Engineer: The target is NrdH-redoxin from Bacillaceae: MKKEVIIYTTTLCSVCAMVKTFFTNLNIPFQEVNIDFNPLAMVKLVSKTFRLTVPQTNINGEWVFGFNPGLMLEKWNALIK

The starting binder is a nanobody, numbered sequentially along its chain: QVQLVESGGGSVQAGGSLRLSCAASGQTSSIDLMGWFRQAPGKEREGVAALETSDGKPYYADSVKGRFTVSLDNAKNTVYLQMNSLKPEDTALYYCAALNAKRGLGKFMSLYAYWGQGTQVTVSA

This is the structural model for those sequences.
């Protein structure tokens, strides 16, 4: 199974930057989806999570909301085992 | 710029049904998603059901799948929530929400949504 990290962000989101920095410092690649430039992605995100806040991070199907490095690392480490 | 008016709340016994309505007015052409959230006392607000206004594709929280049906009357800009087989845990203040995904530039995502004032649903055992 391929590991994927997708971070949903907006343009002026300092917490989103913290999440991106977390994965960057761990050399974990990620895709960023900035919903300010992708209304369809915003609609699909909210329809899946029912959350109106960013960041929302999908780690191969598992969701982490906000900046939660313990849970982000837990989901990343558990995924491929 | 968009106003939402809910109706249809009330009290029922477990196993009963209610139908909630949410009429949208104002600049409704900008709405991409309409739906329902609920908040029980002492709990965080949670999503219940929503649909995409473009094609009516519905989405449901796992706790309500098979019991609730969300639908849209495009001509009236009104979304409905048919709630069947109600349980005491469905007791909550139900809010209609509408989302304009195109207005997100540089703002908190919570500012993309319009909210009604809520309608109470009470399900007794």
């Amino acid at each position: 199974m391929k590991k994927e990290v997708i971070i949903y962000t907006t343009t002026l989101c300092s917490v989103c930057a913290m999440v991106k920095t977390f994965f960057t410092n761990l050399n974990i690649p990620f895709q960023e989806v900035n919903i300010d430039f992708n209304p369809l992605a915003m609609v699909k995100l909210v329809s899946k999570t029912f959350r109106l806040t960013v960041p929302q991070t999908n780690i191969n199907g598992e969701w982490v909301f906000g900046f939660n490095p313990g849970l982000m690392l837990e989901k990343w480490n558990a995924l491929i085992k | 710029q968009v106003q939402l008016v809910e109706s249809g709340g009330g009290s029922v016994q477990a196993g009963g049904s209610l139908r909630l309505s949410c009429a949208a007015s104002g600049q409704t052409s900008s709405i991409d998603l309409m739906g329902w959230f609920r908040q029980a006392p002492g709990k965080e607000r949670e999503g219940v059901a929503a649909l995409e206004t473009s094609d009516g594709k519905p989405y449901y929280a796992d706790s309500v799948k098979g019991r609730f049906t969300v639908s849209l009357d495009n001509a009236k800009n009104t979304v409905y929530l048919q709630m069947n087989s109600l349980k005491p845990e469905d007791t909550a203040l139900y809010y209609c929400a509408a989302l304009n995904a195109k207005r997100g530039l540089g703002k908190f995502m919570s500012l993309y949504a319009y909210w009604g004032q809520g309608t109470q649903v009470t399900v007794s055992a």

Where do they meet?

Analyst: Every structure and binding effect discussed here is a computational prediction, not a measurement. The site covers the target's helical residues Pro39, Met42, Val43, Lys44, Val46 and Ser47, strand residue Thr10, and loop residues 11–13, Ile35, Asp36 and Phe50 through Val54. The binder approaches with all three CDRs, while its framework Phe37 and Trp115 rest on target Phe50 and Leu52, respectively.

Engineer: Is the binder's predicted binding lower or higher after p.Leu33Phe/p.Glu52Asp/p.Met109Leu?

Analyst: Lower. In the starting binder, CDR1 Leu33 lies against target Val43 and Val46, CDR2 Glu52 forms a salt bridge with target Lys44, and CDR3 Met109 covers a largely hydrophobic patch including target Ile35, Met42 and Leu52. The mutations look conservative but alter bulk, reach and branching together. No reliable pose emerges, so the cause is unresolved.

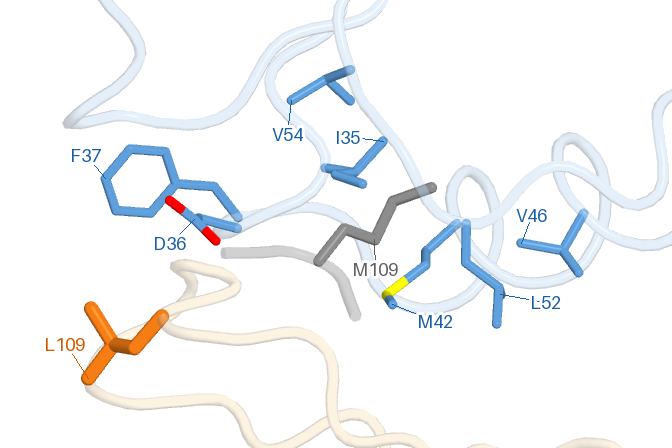
The p.Met109Leu mutation overlaid on the earlier pose near target Ile35, Met42 and Leu52, with the old side chain gray, the new orange and target residues blue. Dashes in these pictures mark polar contacts in a single prediction; the text follows the consensus of the predictions, so the two can differ.

Engineer: True or false: p.Glu52Thr/p.Lys102Arg/p.Gly106Asp is predicted to bind less tightly than the running best.

Analyst: True. Threonine cannot keep the salt bridge to target Lys44. In CDR3, arginine replaces a lysine lying on target Pro39, and aspartate introduces negative charge near target Asp36. Repulsion is plausible, but the placement is too uncertain to tell.

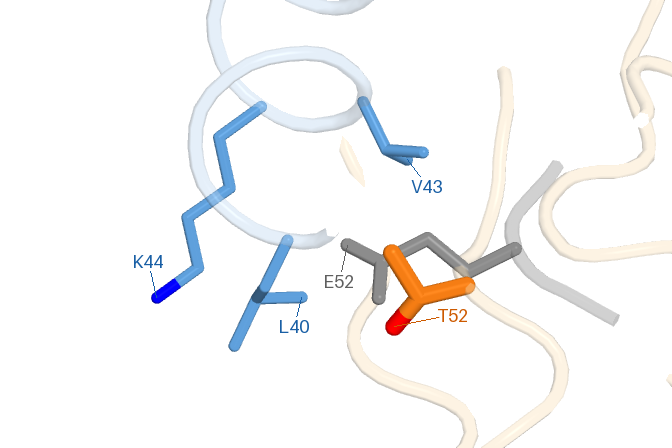
The p.Glu52Thr mutation beside target Leu40, Val43 and Lys44.

Engineer: Does p.Leu33Phe/p.Ala101Val/p.Gly106Phe sacrifice predicted binding strength?

Analyst: Yes, strength is sacrificed. All three side chains grow, including at CDR3 Ala101, which already meets target Pro39 and Met42. Crowding could be responsible, though there is no dependable structure to show it.

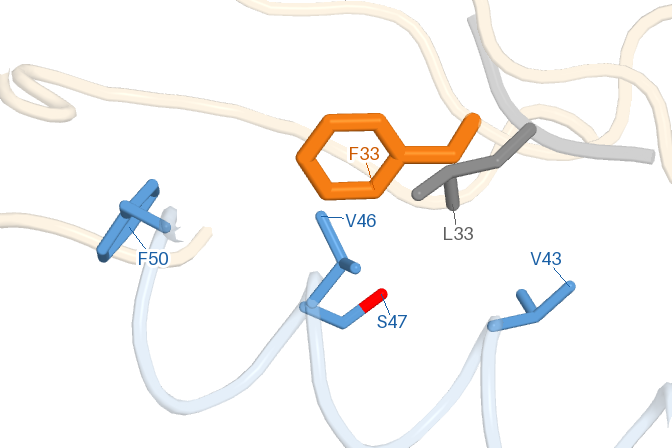
The p.Leu33Phe mutation beside target Val43, Val46, Ser47 and Phe50.

Engineer: Is p.Tyr59Pro/p.Gly104Ala/p.Gly106Ser a stronger predicted binder than the running best?

Analyst: No, weaker. The binder's CDR2 Tyr59 hydrogen-bonds to target Lys44 and leans on Ser47. Proline removes that hydroxyl and constrains the backbone, while replacing two CDR3 glycines near target Asp36 may restrict the loop. The new contacts cannot be resolved.

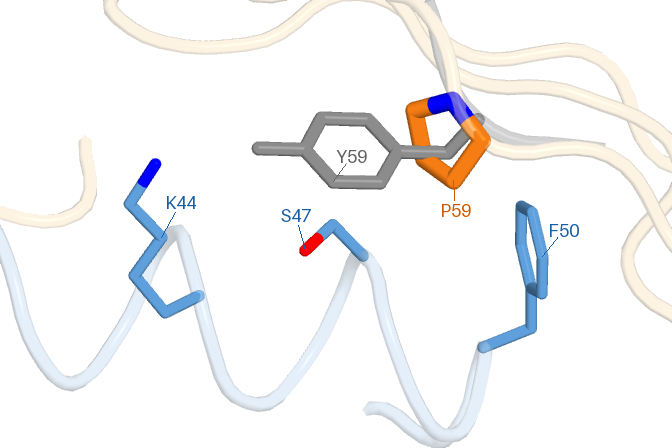
The p.Tyr59Pro mutation overlaid on the earlier pose near target Lys44, Ser47 and Phe50.

Engineer: Is predicted binding improved by p.Leu33Val/p.Ala101Ile/p.Gly106His?

Analyst: It appears not; binding worsens. Valine has less reach than leucine toward target Val43 and Val46, isoleucine adds bulk by target Pro39, and histidine puts a ring near target Asp36. With the docking uncertain, none can be singled out.

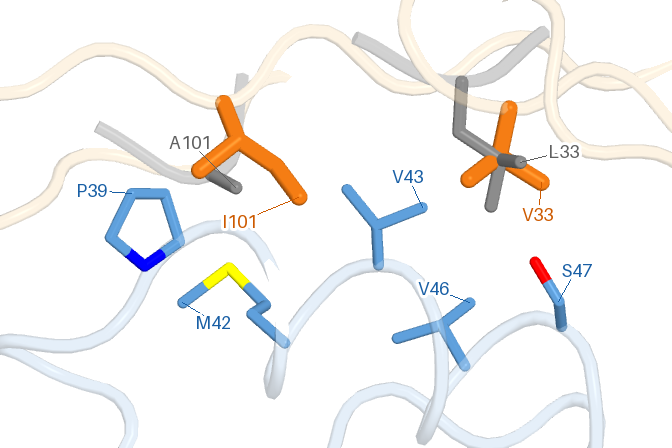
The p.Ala101Ile/p.Leu33Val mutations beside target Pro39, Met42, Val43 and Val46.

Engineer: In which direction does p.Lys107Trp/p.Ser110Trp/p.Ala113Trp push predicted binding?

Analyst: Downward. In the running best's CDR3, Ser110 makes a backbone hydrogen bond with target Leu52, while Lys107 and Ala113 only graze target Thr10 and Leu52. Three large rings may be more than this loop can accommodate, and the design finds no convincing placement.

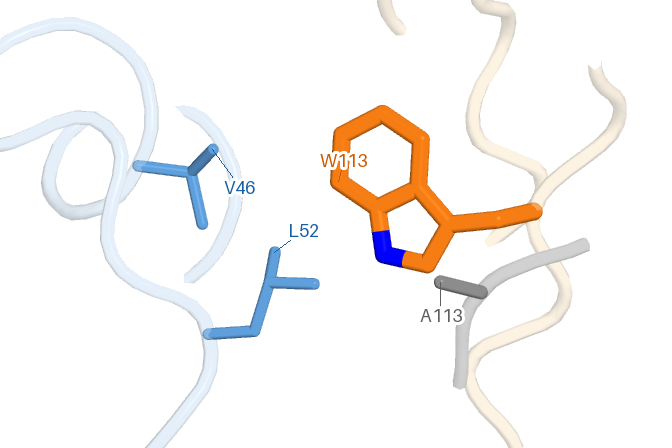
The p.Ala113Trp mutation beside target Val46 and Leu52.

Engineer: Is predicted binding lower or higher after p.Asp32Ser/p.Leu99Phe/p.Leu105Met?

Analyst: Lower. These mutations all disturb existing packing: CDR1 Asp32 on target Val43, CDR3 Leu99 on target Met42 and Val46, and CDR3 Leu105 on target Asp36 and Phe37. Phenylalanine may fit the helix less well than leucine, but no trustworthy pose supports that guess.

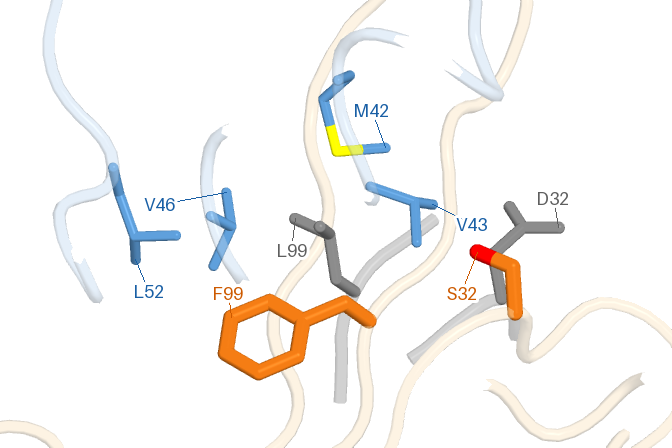
The p.Leu99Phe/p.Asp32Ser mutations beside target Met42, Val43, Val46 and Leu52.

Engineer: True or false: p.Ala50Gln/p.Tyr59Leu/p.Leu99Ile should bind less tightly than the running best.

Analyst: True, as modelled. Glutamine puts a longer, polar side chain where CDR2 Ala50 meets target Phe50. Leucine cannot keep tyrosine's hydrogen bond to target Lys44, and isoleucine shifts the branch point beside target Met42 and Val46. The binder's position is again unresolved.

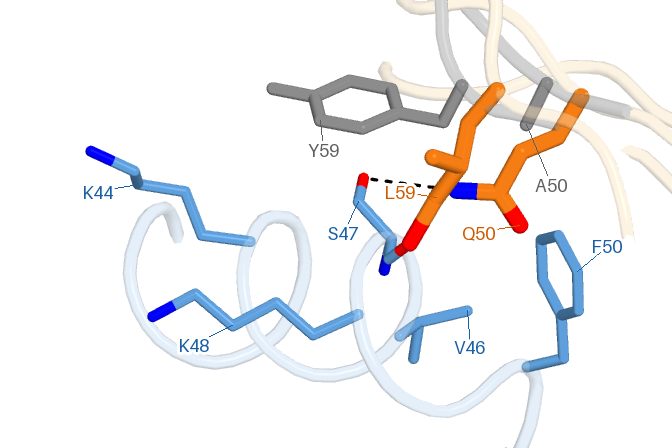
The p.Tyr59Leu/p.Ala50Gln mutations beside target Lys44, Ser47 and Phe50.

Engineer: Does p.Tyr59Asn/p.Met109Gly/p.Leu111Ile sacrifice predicted binding strength?

Analyst: No, strength improves greatly, and this becomes the running best. CDR3 rearranges its contacts. Binder Leu111 has no stable contact, whereas Ile111 covers target Ile35, Met42, Val46 and Leu52 and forms a backbone hydrogen bond with Leu52. Gly109 gives up methionine's packing, but its backbone hydrogen-bonds to target Thr10 and Val54.

Binder Asn59 stays on target Ser47 but loses the bond to Lys44. Binder Lys57 no longer sits close to that like-charged lysine, and binder Leu99 and Ala101 leave target Met42. My inference is that removing methionine frees the hydrophobic patch for isoleucine and lets the backbones pair, though no mutation is isolated.

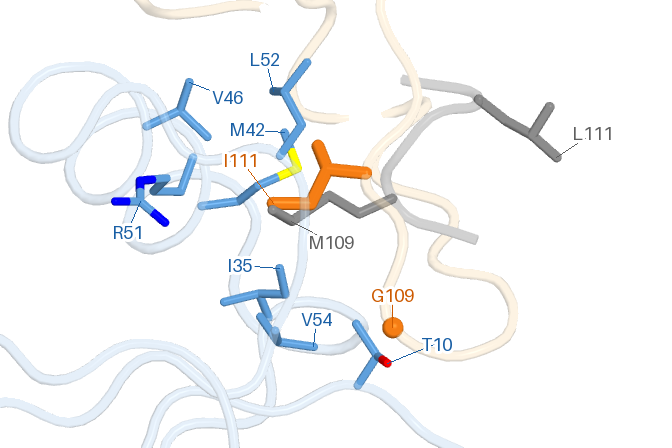
The p.Met109Gly/p.Leu111Ile mutations near target Thr10, Ile35, Met42, Leu52 and Val54, with the old binder overlaid on the new pose.

Engineer: Is p.Ala101Val/p.Ile111Pro/p.Ala113Ser a stronger predicted binder than this running best?

Analyst: No, weaker. Binder Pro111 merely skims the target and lacks an amide hydrogen to donate. The backbone bonds from 111 to target Leu52 and from 109 to target Val54 disappear, as does Trp115's packing on Leu52. Binder Ser113 makes no lasting contact. Val101 adds contacts with target Met42 and Val43, and Asn59 hydrogen-bonds to target Ser47, apparently without compensating.

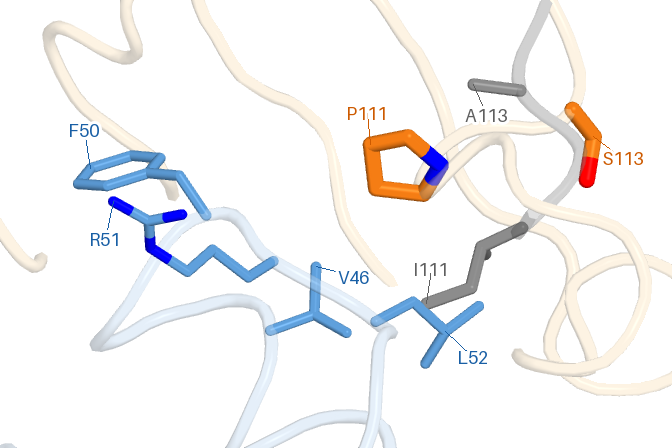
The p.Ile111Pro/p.Ala113Ser mutations near target Val46, Phe50, Arg51 and Leu52, with the old binder overlaid on the new pose.

Engineer: Is predicted binding improved by p.Glu52Arg/p.Ala101Ile/p.Leu105Ile?

Analyst: It appears not; binding worsens sharply. Arginine turns the salt bridge with target Lys44 into a meeting of positive charges, a likely contributor. Binder Ile101 adds contact with target Val43, and Ile105 reaches target Thr10, Ile35 and Met42, so extra packing does not guarantee a better design.

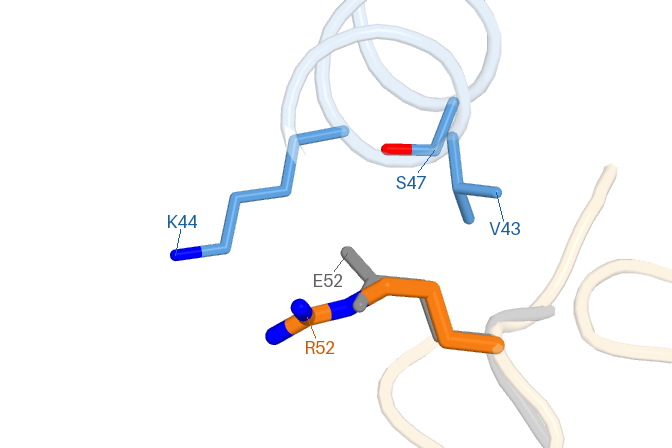
The p.Glu52Arg mutation beside target Val43, Lys44 and Ser47.

Engineer: In which direction does p.Leu33Glu/p.Leu105Gln/p.Phe108Met push predicted binding?

Analyst: Steeply downward, with no credible pose. Binder Leu33 rests on target Val43, Val46 and Ser47, a mostly nonpolar surface where a carboxylate would be costly to bury. That is my main suspect, since CDR3 Leu105 and Phe108 only brush target Asp36 and Leu12.

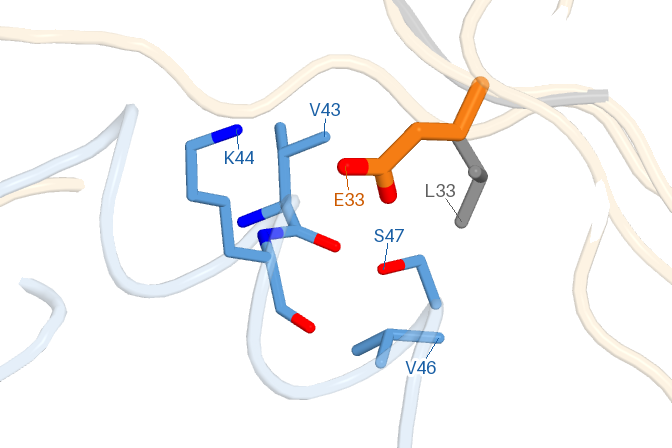
The p.Leu33Glu mutation overlaid on the earlier pose near target Val43, Val46 and Ser47.

Engineer: Is predicted binding lower or higher after p.Gly104Lys/p.Leu105Tyr/p.Gly109His?

Analyst: Neither; essentially the same, so the running best stands. Binder His109 keeps the backbone bond to target Val54 and packs there, but loses the bond to Thr10. Tyr105 settles against target Thr10 and Asp36, while Lys104 finds no consistent partner. Gains and losses may cancel.

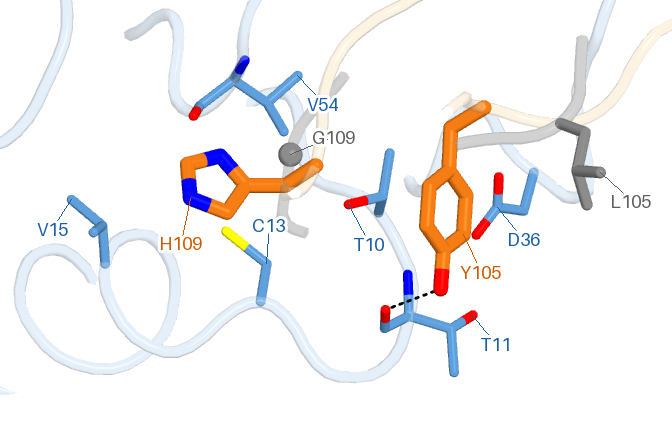
The p.Gly109His/p.Leu105Tyr mutations beside target Thr10, Cys13, Asp36 and Val54.

Engineer: True or false: p.Glu52Asn/p.Gly106Phe/p.Gly109Asn is predicted to bind less tightly than the running best.

Analyst: False; binding is roughly equal, and these mutations are not kept. Binder Asn52 loses the salt bridge, and Phe106 has no regular contact. Asn109 retains the backbone bond to target Val54, adds a side-chain bond there and touches target Cys13. Binder Phe108 takes over the bond to target Thr10 and packs against Leu12. The salt bridge thus seems dispensable, at least alongside these gains.

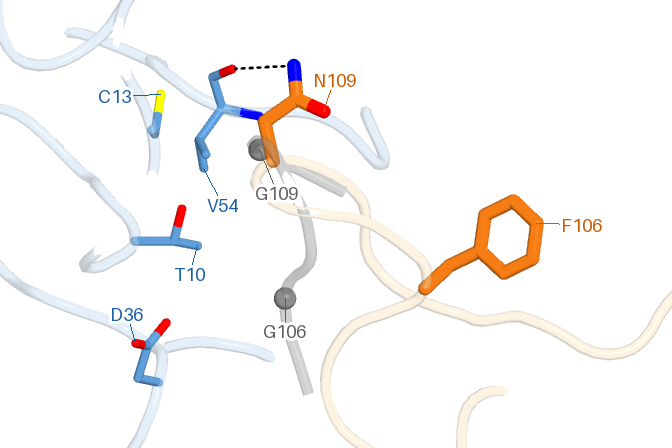
The p.Gly109Asn/p.Gly106Phe mutations beside target Thr10, Cys13, Asp36 and Val54.

Engineer: Does p.Glu52Gln/p.Ala101Pro/p.Ile111Leu sacrifice predicted binding strength?

Analyst: Yes, a great deal. Binder Gln52 stays on target Val43 without the salt bridge. Leu111 keeps the backbone bond but loses target Val46, and Pro101 adds contacts with target Met42 and Val43 while constraining the loop. These modest contact changes do not fully explain so large a drop.

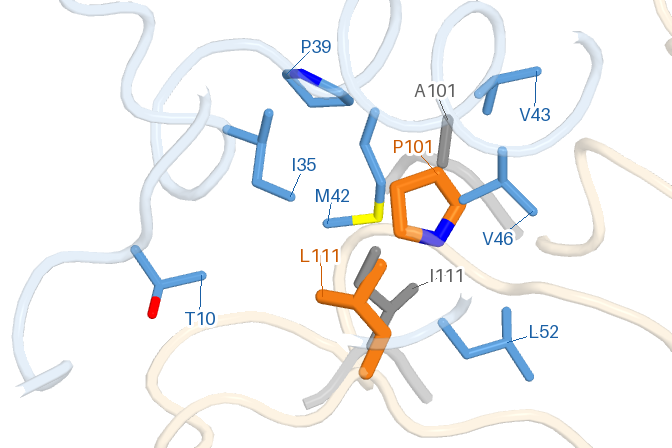
The p.Ile111Leu/p.Ala101Pro mutations beside target Ile35, Pro39, Met42, Val46 and Leu52.

Engineer: Is p.Asp32Glu/p.Gly106Lys/p.Gly109Lys a stronger predicted binder than the running best?

Analyst: No, weaker. The pose moves. Binder Glu32 remains on target Val43 and Lys106 grazes target Phe37, but Lys109 lies against target Asp36 instead of bonding to Thr10 and Val54. Binder Ile111 loses target Ile35 and Leu52, backbone bond included. Since histidine and asparagine are tolerated at 109, lysine's length or charge may matter more than simply having a side chain.

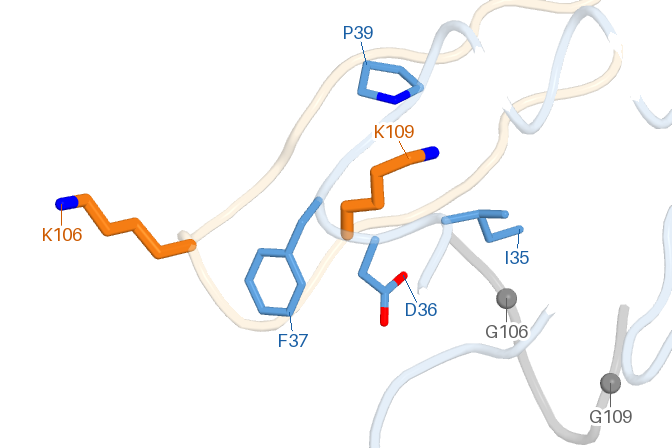
The p.Gly109Lys/p.Gly106Lys mutations near target Ile35, Asp36, Phe37 and Pro39, with the old binder overlaid on the new pose.

Engineer: Is predicted binding improved by p.Gly104Lys/p.Leu105Gly/p.Lys107Ser?

Analyst: It appears so, and this becomes the running best. Binder Lys104 packs against target Asp36, where glycine makes only a glancing contact, and binder Leu99 regains target Met42. Gly105 and Ser107 have no persistent contacts. Lysine suits an acidic neighbor, though no salt bridge is predicted. Because Lys104 finds no partner in the design with Tyr105, the smaller residues nearby may help it settle.

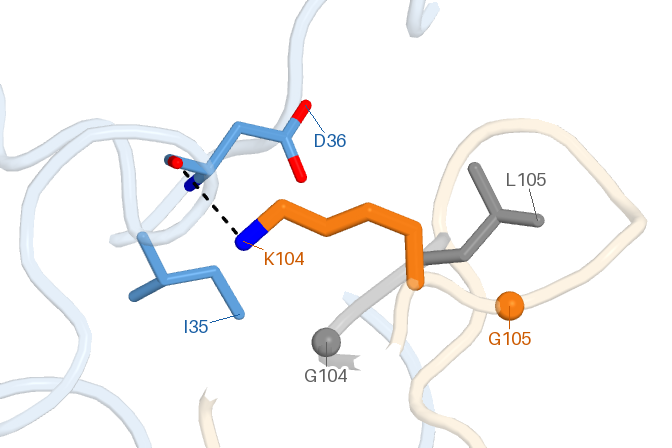
The p.Gly104Lys/p.Leu105Gly mutations near target Ile35 and Asp36, with the old binder overlaid on the new pose.

Engineer: Which design is best overall?

Analyst: That last one, carrying p.Tyr59Asn/p.Gly104Lys/p.Leu105Gly/p.Lys107Ser/p.Met109Gly/p.Leu111Ile. Its predicted binding is far better than the start's, with moderate confidence in the interface.

Its sequence is: QVQLVESGGGSVQAGGSLRLSCAASGQTSSIDLMGWFRQAPGKEREGVAALETSDGKPNYADSVKGRFTVSLDNAKNTVYLQMNSLKPEDTALYYCAALNAKRKGGSFGSIYAYWGQGTQVTVSA

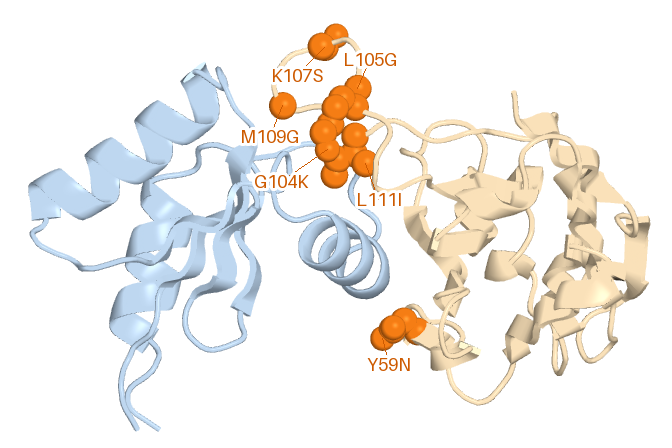
The final complex, with the target pale blue, the binder pale orange and side chains that differ from the start as orange spheres.

Engineer: What does this target want from a binder?

Analyst: The predictions favor a CDR3 that pairs its backbone with target Leu52 and Val54 while placing Ile111 on the hydrophobic patch of target Ile35, Met42, Val46 and Leu52. Glycine suits binder position 109, with histidine or asparagine tolerated. Binder Leu33, Leu99 and Ala101 give compact nonpolar cover to the target helix, binder Phe37 and Ala50 meet target Phe50, and binder Phe108 and Trp115 cover target Leu12 and Leu52. For polar partners, they favor binder Glu52 by target Lys44, Asn59 by Ser47, and Lys104 by Asp36, with small residues at 105 and 107.

They disfavor designs with proline or leucine at binder position 111, lysine at 109, positive charge facing target Lys44, a replacement for Leu33, or extra bulk at 101. Since mutations always come in groups, these preferences describe combinations more securely than individual residues.